# Designing a minibinder against phosphoribosyl-ATP pyrophosphatase

A charged protein surface poses a chemical problem: its side chains are already well served by water, and a binder must compensate for the water it displaces. This site on a Burkholderiales phosphoribosyl-ATP pyrophosphatase was largely helical, with lysines and carboxylates interspersed among aromatic and aliphatic groups. All structures and binding outcomes described here were computed, not measured.

Target sequence: MSAHPPLTGPDVLAHLGEVVAQRRDEGEPDKSYVAKLFSKGLDHILKKVGEEATEVVLAAKDGDPQKLVYEVADLWFHSIVALAALKVEPGQVLAELARREGLSGLEEFAARSRPQATPQPATDTAPPPSA

Starting binder, 94 residues: MTKEEIKALGKKAAEKGITASQAIDIIEKLANETGDEKLKEAVAEIKLVKYQGNYDNANLPESQEEEISYAIEKAMESGKYGKEVVDLIRKKMQ

This is the structural model for those sequences.
């Protein structure tokens, strides 16, 4: 059933989102940790998110790269659970991050293209009219 | 210590702001300092449970309180240094 190449990057997040949503919808808390989180409710899920964020802070302050990776993975995972509780997919978060990257790139492109663009002929070619 | 006493200690430790990773670090430091093989095995099992990533396992601890209680329980089951683990965690809560 699974794709033969190992999941990487966004594919992993999408797959986790699908599994988490499936466990939410199946509602079998005796069979999975995720289902048990949903059975306990949103406040419990959000408490887990806060707890993992604290672990991330402590791992980073310890200067332990491998522990930091583990704790960030737990934070991301439980954030995906929180998203699923509100029917939001991880891809929506990735799209927002991509939007922010696109905006930054467009701003940089616009800065390099000034003042050669000519949509405003009266003001464009005369930055020195203050002379 | 009974299971209920371990659970109460885990709850109090979590309320005082001790995290699961801090509790594990305490136990691991003691295992390394003593060289006790059973305590080292307990540390390995605790880390496997915390970091295994098998989110279909309904028996995984769900909270800092439960993770700390699990770590204490495994340290107590290792035998020789279980009481010292409890004492170190209580000292950390101070």
């Amino acid at each position: 059933m699974s794709a033969h190449p190992p999941l990487t990057g966004p594919d992993v997040l999408a797959h986790l989102g699908e599994v988490v949503a499936q466990r939410r919808d199946e509602g079998e808390p005796d069979k999975s940790y995720v289902a048990k989180l949903f059975s306990k409710g949103l406040d419990h899920i959000l408490k887990k998110v806060g707890e993992e964020a604290t672990e991330v802070v402590l791992a980073a302050k310890d200067g332990d790269p491998q522990k930091l990776v583990y704790e960030v993975a737990d934070l991301w995972f439980h954030s995906i659970v929180a998203l699923a509780a509100l029917k939001v997919e991880p891809g929506q978060v990735l799209a927002e991050l991509a939007r922010r990257e696109g905006l930054s790139g467009l701003e940089e492109f616009a800065a390099r293209s000034r003042p050669q663009a000519t949509p405003q002929p009266a003001t464009d070619t005369a930055p020195p009219p203050s002379a | 210590m009974t299971k209920e006493e371990i659970k109460a200690l885990g709850k109090k430790a979590a309320e005082k702001g001790i995290t699961a990773s801090q509790a594990i670090d305490i136990i691991e430091k003691l295992a390394n300092e003593t060289g006790d093989e059973k305590l080292k095995e307990a540390v390995a099992e605790i880390k496997l449970v915390k970091y295994q990533g098998n989110y279909d396992n309904a028996n995984l601890p769900e909270s800092q309180e439960e993770e700390i209680s699990y770590a204490i329980e495994k340290a107590m089951e290792s035998g020789k240094y279980g009481k010292e683990v409890v004492d170190l965690i209580r000292k950390k809560m101070q």

In the starting model, binder residues 19–21 hydrogen-bonded to target E55, and binder K50 paired with target E55 and E71. A long binder loop leading into helix 4 ran past target residues 30–44. Each variant was compared with the reference, the best design up to that point.

## 1. N59L

N59L left predicted affinity essentially unchanged. This binder loop asparagine had no steady target contact, and leucine only grazed target K36, probably burying too little surface to matter. The starting design remained the reference.

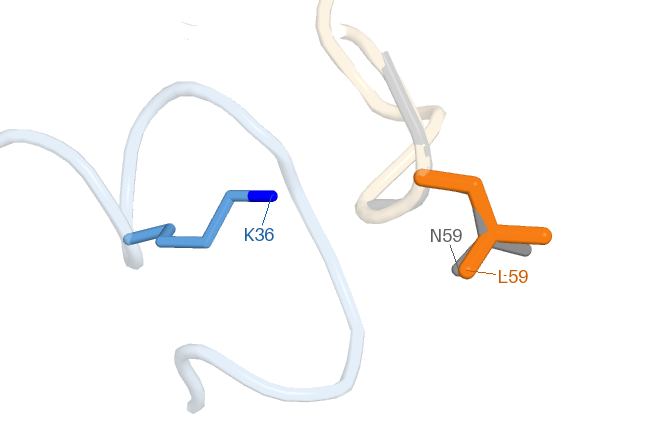
N59L near target K36, with the old side chain in gray, the new one in orange and target residues in blue. Only one of the repeated predictions is pictured each time, with dashes for its possible hydrogen bonds; the text follows the consensus of the predictions, so the two can differ.

## 2. S63I

With S63I, computed binding went down sharply. The binder's loop serine had lightly touched target K48 and E51, whereas the variant could not be placed reliably. A bulky, branched hydrocarbon may have fitted poorly beside these charged groups.

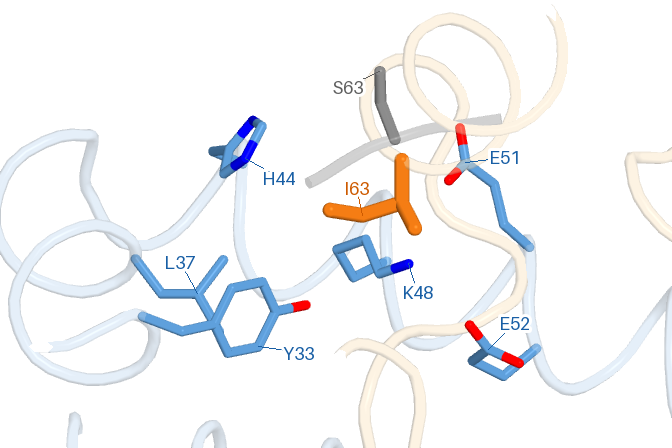
S63I laid onto the earlier pose, with target Y33, L37, H44, K48, E51 and E52.

## 3. E66P

The predicted effect of E66P was strongly negative. Binder E66, in helix 4, had only brushed target K40, yet its replacement left the binding mode uncertain. Proline lacks an amide hydrogen and may have disturbed the helix.

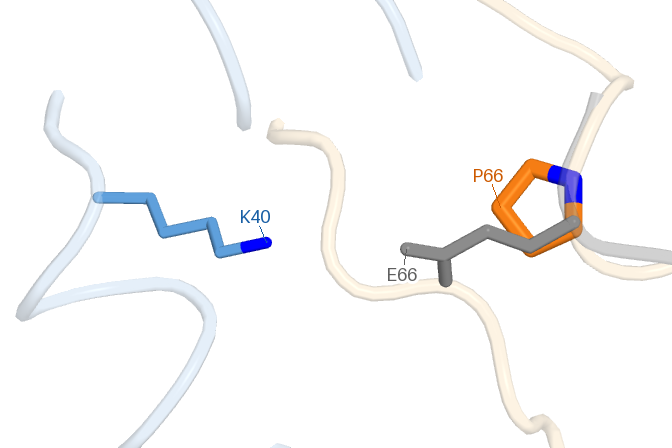
E66P superimposed on the earlier pose, beside target K40.

## 4. P61R

P61R was predicted to impair binding severely. The binder's proline had made only marginal contact with target Y33, and the arginine variant had no dependable pose. Possible causes included a loosened loop and a new positive charge near the target's lysines.

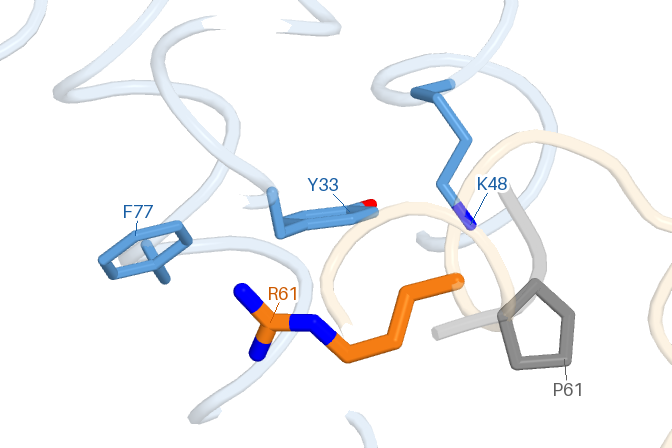
P61R laid onto the earlier pose, with target Y33, K48 and F77.

## 5. N57H

Predicted affinity decreased with N57H. The binder's loop asparagine had scarcely reached target Y33, and the histidine variant's placement was uncertain. So faint a contact did not explain the loss.

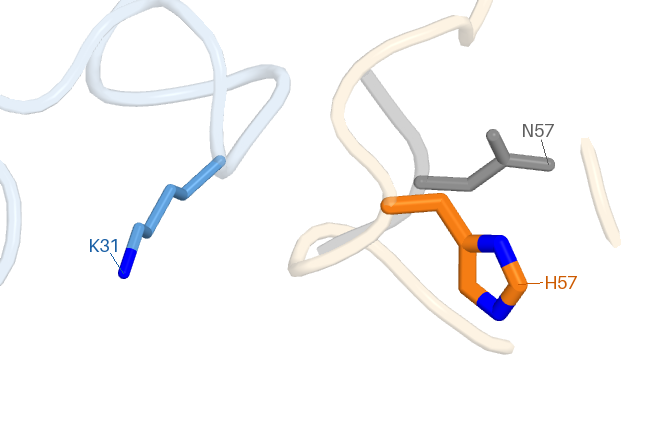
N57H shown with target K31.

## 6. Y51F

Y51F was expected to reduce affinity. In binder helix 3, the tyrosine had packed against target Y70 and hydrogen-bonded to target E71. Phenylalanine kept the ring but lacked the hydroxyl, and no reliable complex emerged, suggesting that the polar tip was useful here.

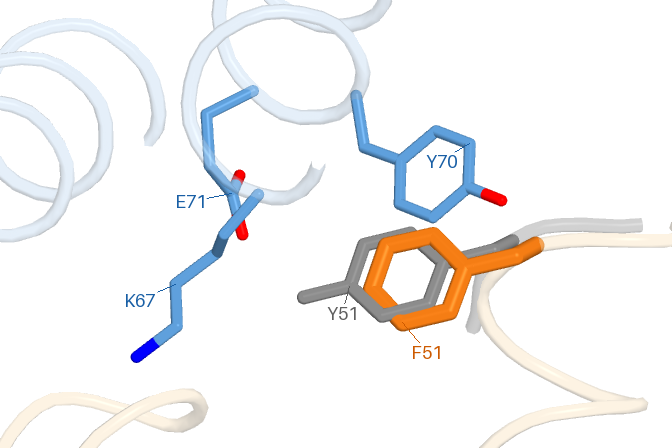
Y51F overlaid on the earlier pose, with target K67, Y70 and E71.

## 7. L60M

Computed binding went down with L60M. The binder's loop leucine had lain at the fringe of target Y33 and K36, and the methionine variant gave no trustworthy arrangement. The contacts offered little explanation, although a more flexible side chain may have supported the loop less well.

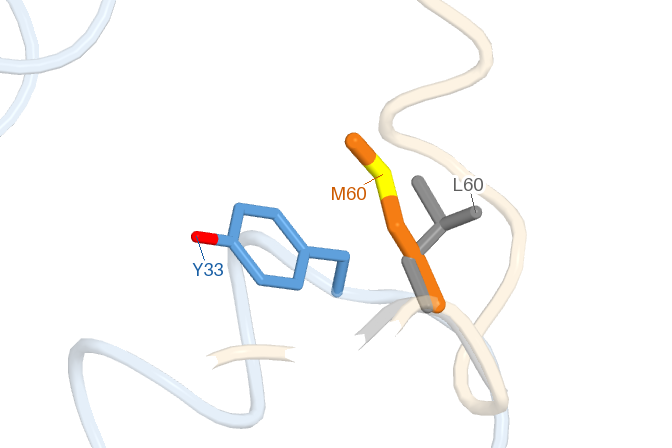
L60M shown beside target Y33.

## 8. Q64M

Q64M was predicted to improve binding. Near the start of binder helix 4, glutamine had packed against target E51 and hydrogen-bonded to target E55. Methionine kept the backbone hydrogen bond to E51 and packed against both glutamates, whose methylene groups offer nonpolar surface.

This packing apparently outweighed the lost side-chain bond and two changes elsewhere: binder Y51 lost its hydrogen bond to target E71, and binder E67 approached the like-charged target E55. The variant became the reference.

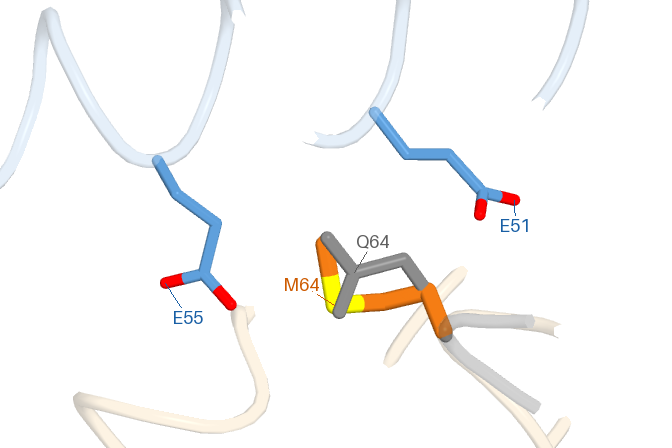
Q64M shown with target E51 and E55.

## 9. M64K

For M64K, the predicted effect was negative. Binder K64 retained the backbone bond and packing with target E51, but lost the packing on target E55 and formed no salt bridge. Nonpolar contact with both glutamates seemed more valuable than an opposite charge, and methionine was kept.

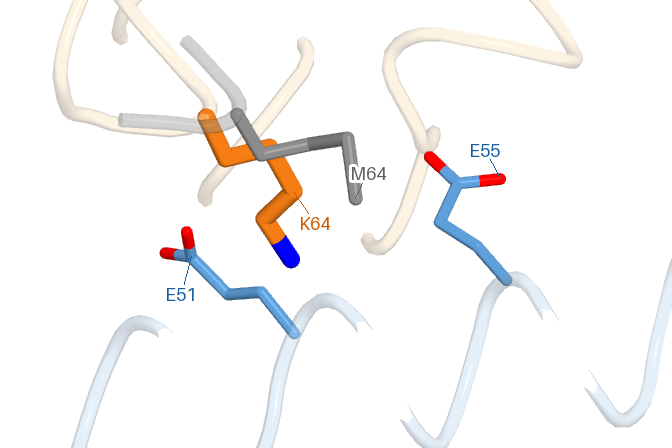
M64K shown with target E51 and E55.

## 10. E62P

E62P caused a large decrease in predicted affinity. The binder's loop glutamate had packed against and formed salt bridges with target K36 and K40, while its backbone hydrogen-bonded to target H44. Proline removed the charge and constrained the backbone, either of which could explain why no credible pose remained.

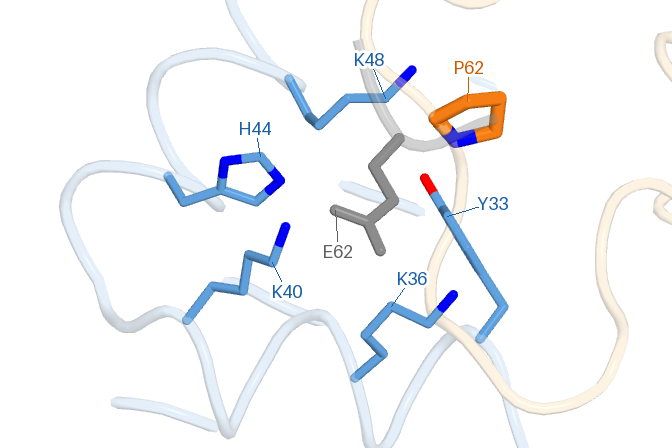
E62P laid onto the earlier pose, with target Y33, K36, K40, H44 and K48.

## 11. N57V

N57V was expected to reduce affinity greatly. Binder N57 had only skimmed target Y33, but valine, like histidine, left the complex ill-defined. Asparagine tolerates backbone angles that most residues disfavor, so its role may have been to shape the loop.

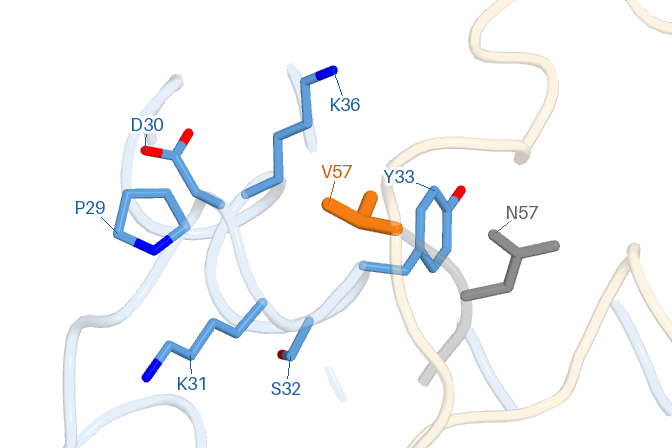
N57V shown with target P29, D30, K31, S32, Y33 and K36.

## 12. A58W

A58W was predicted to impair binding. The binder's loop alanine had nestled against target D30, K31 and S32, with a backbone hydrogen bond to target K36. Tryptophan lost these interactions and made only glancing contact with target S32 and Y33, probably because it was too large.

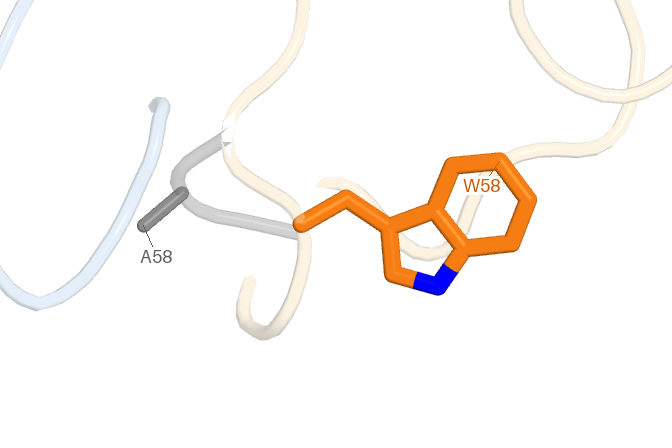
A58W with the old binder laid onto the new pose, and no target residue close enough to be drawn.

## 13. D56R

With D56R, predicted affinity decreased. The binder's loop aspartate had formed a salt bridge with target R23, whereas arginine placed a like charge beside it. Exchanging attraction for repulsion was the likely cause.

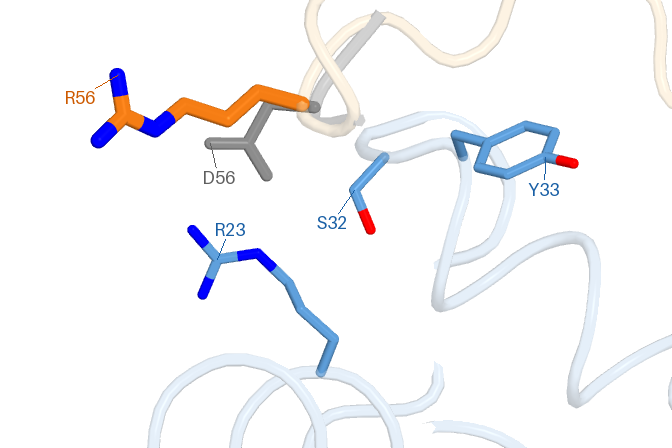
D56R shown with target R23, S32 and Y33.

## 14. E65R

Computed binding went down steeply with E65R. In binder helix 4, the glutamate had paired with target K47 while lying near target E51. Arginine might have complemented E51, but no well-defined pose was obtained, suggesting that the pairing with K47 mattered more.

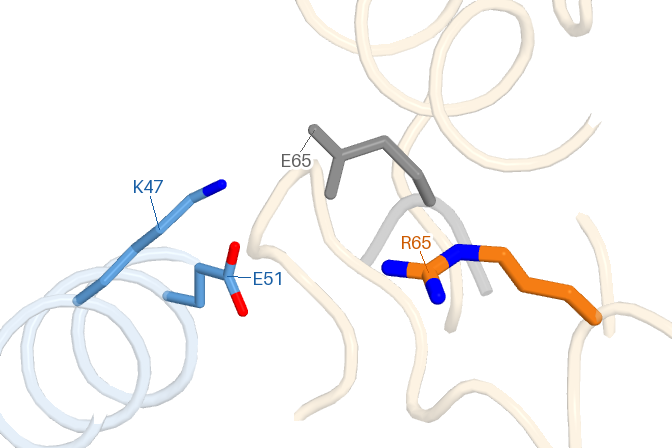
E65R superimposed on the earlier pose, with target K47 and E51.

## 15. A58P

The predicted effect of A58P was positive. Binder P58 preserved alanine's packing on target D30, K31 and S32 and its backbone bond to target K36. Elsewhere, binder E67 no longer lay close to target E55. The compact ring may have held the loop in a suitable shape, and this variant, carrying Q64M/A58P, became the reference.

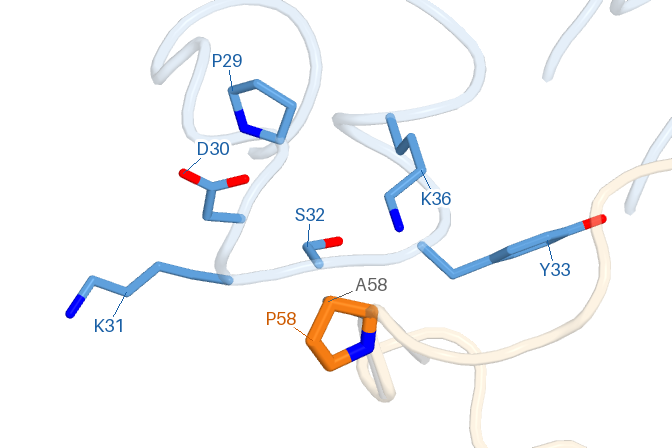
A58P shown with target P29, D30, K31, S32, Y33 and K36.

## 16. P58G

P58G was predicted to impair binding markedly. Binder P58 had rested against target residues 30–32, whereas the glycine variant had no reliable placement. Glycine offered neither a side chain for packing nor backbone restraint, so this position appeared to need a compact but not absent side chain.

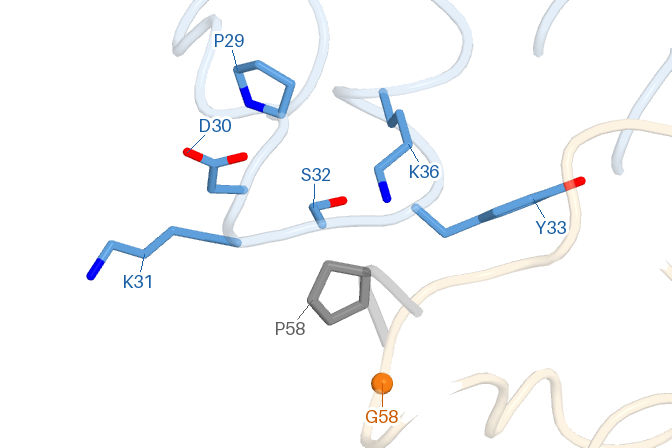
P58G laid onto the earlier pose, with target P29, D30, K31, S32, Y33 and K36.

## 17. E62D

E62D was expected to enhance affinity. The binder's shorter aspartate kept the packing on target Y33, K36 and K40, both lysine salt bridges and the backbone bond to target H44. It added a side-chain hydrogen bond to H44, and binder L60 gained a backbone bond to target K36. The same charge on a shorter tether seemed to seat the loop more snugly, and the variant became the reference.

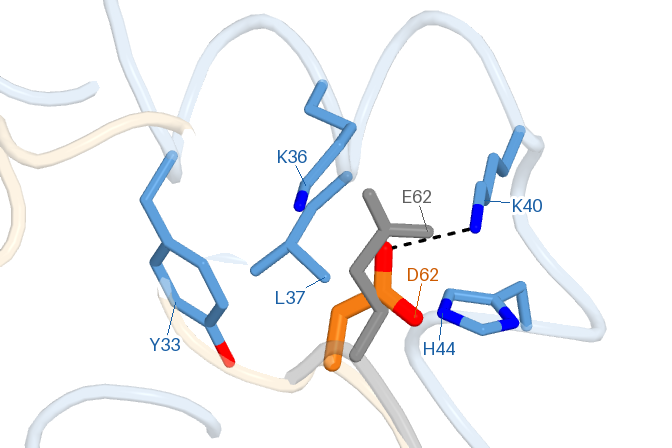
E62D shown with target Y33, K36, L37, K40 and H44.

## 18. I27A

I27A had a roughly neutral effect on computed binding. Neither isoleucine nor alanine at this position in binder helix 2 made steady contact with the target, consistent with the lack of change. The mutation was not carried forward.

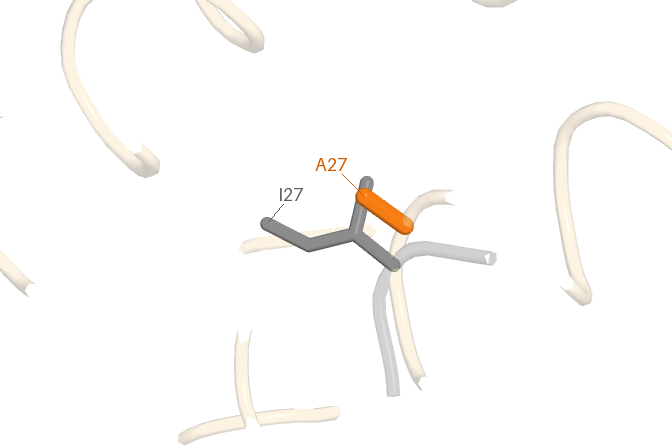
I27A, with no target residue close enough to be drawn.

## The resulting design

The best design combined A58P/E62D/Q64M. Its predicted binding was far better than that of the starting binder, and its interface was modelled with confidence, with the hydrogen bond from binder Y51 to target E71 present again.

Final sequence: MTKEEIKALGKKAAEKGITASQAIDIIEKLANETGDEKLKEAVAEIKLVKYQGNYDNPNLPDSMEEEISYAIEKAMESGKYGKEVVDLIRKKMQ

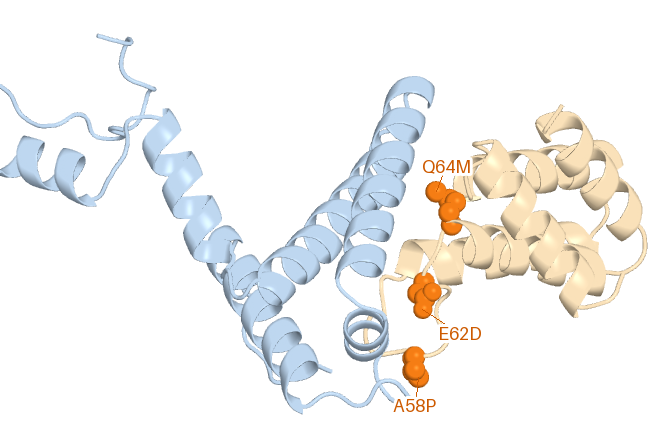
The final complex, with the target in pale blue, the binder in pale orange and side chains that differ from the start as orange spheres.

## What the target wanted from a binder

The predictions favored acidic binder residues facing the target's basic groups: D56 opposite R23, E65 opposite K47, and D62 opposite K36 and K40, where aspartate surpassed glutamate. They also favored a compact, rigid proline at binder position 58 against target residues 30–32, methionine at 64 across target E51 and E55, and tyrosine at 51 beside target Y70 and E71.

Other anchors persisted but were never mutated. Binder residues 19–21 and K50 engaged target E55, while binder D25 and E67 paired with target K67 and K48, respectively. Binder Y55 packed on target Y33 and F77 and hydrogen-bonded to target D74.

The predictions disfavored charge reversal at binder positions 56 and 65, lysine at 64, tryptophan or glycine at 58, and proline at 62 or 66. Binder N57, L60, P61 and S63 were also best left unchanged among the options tried, showing that a loop residue with little target contact was not necessarily free to vary.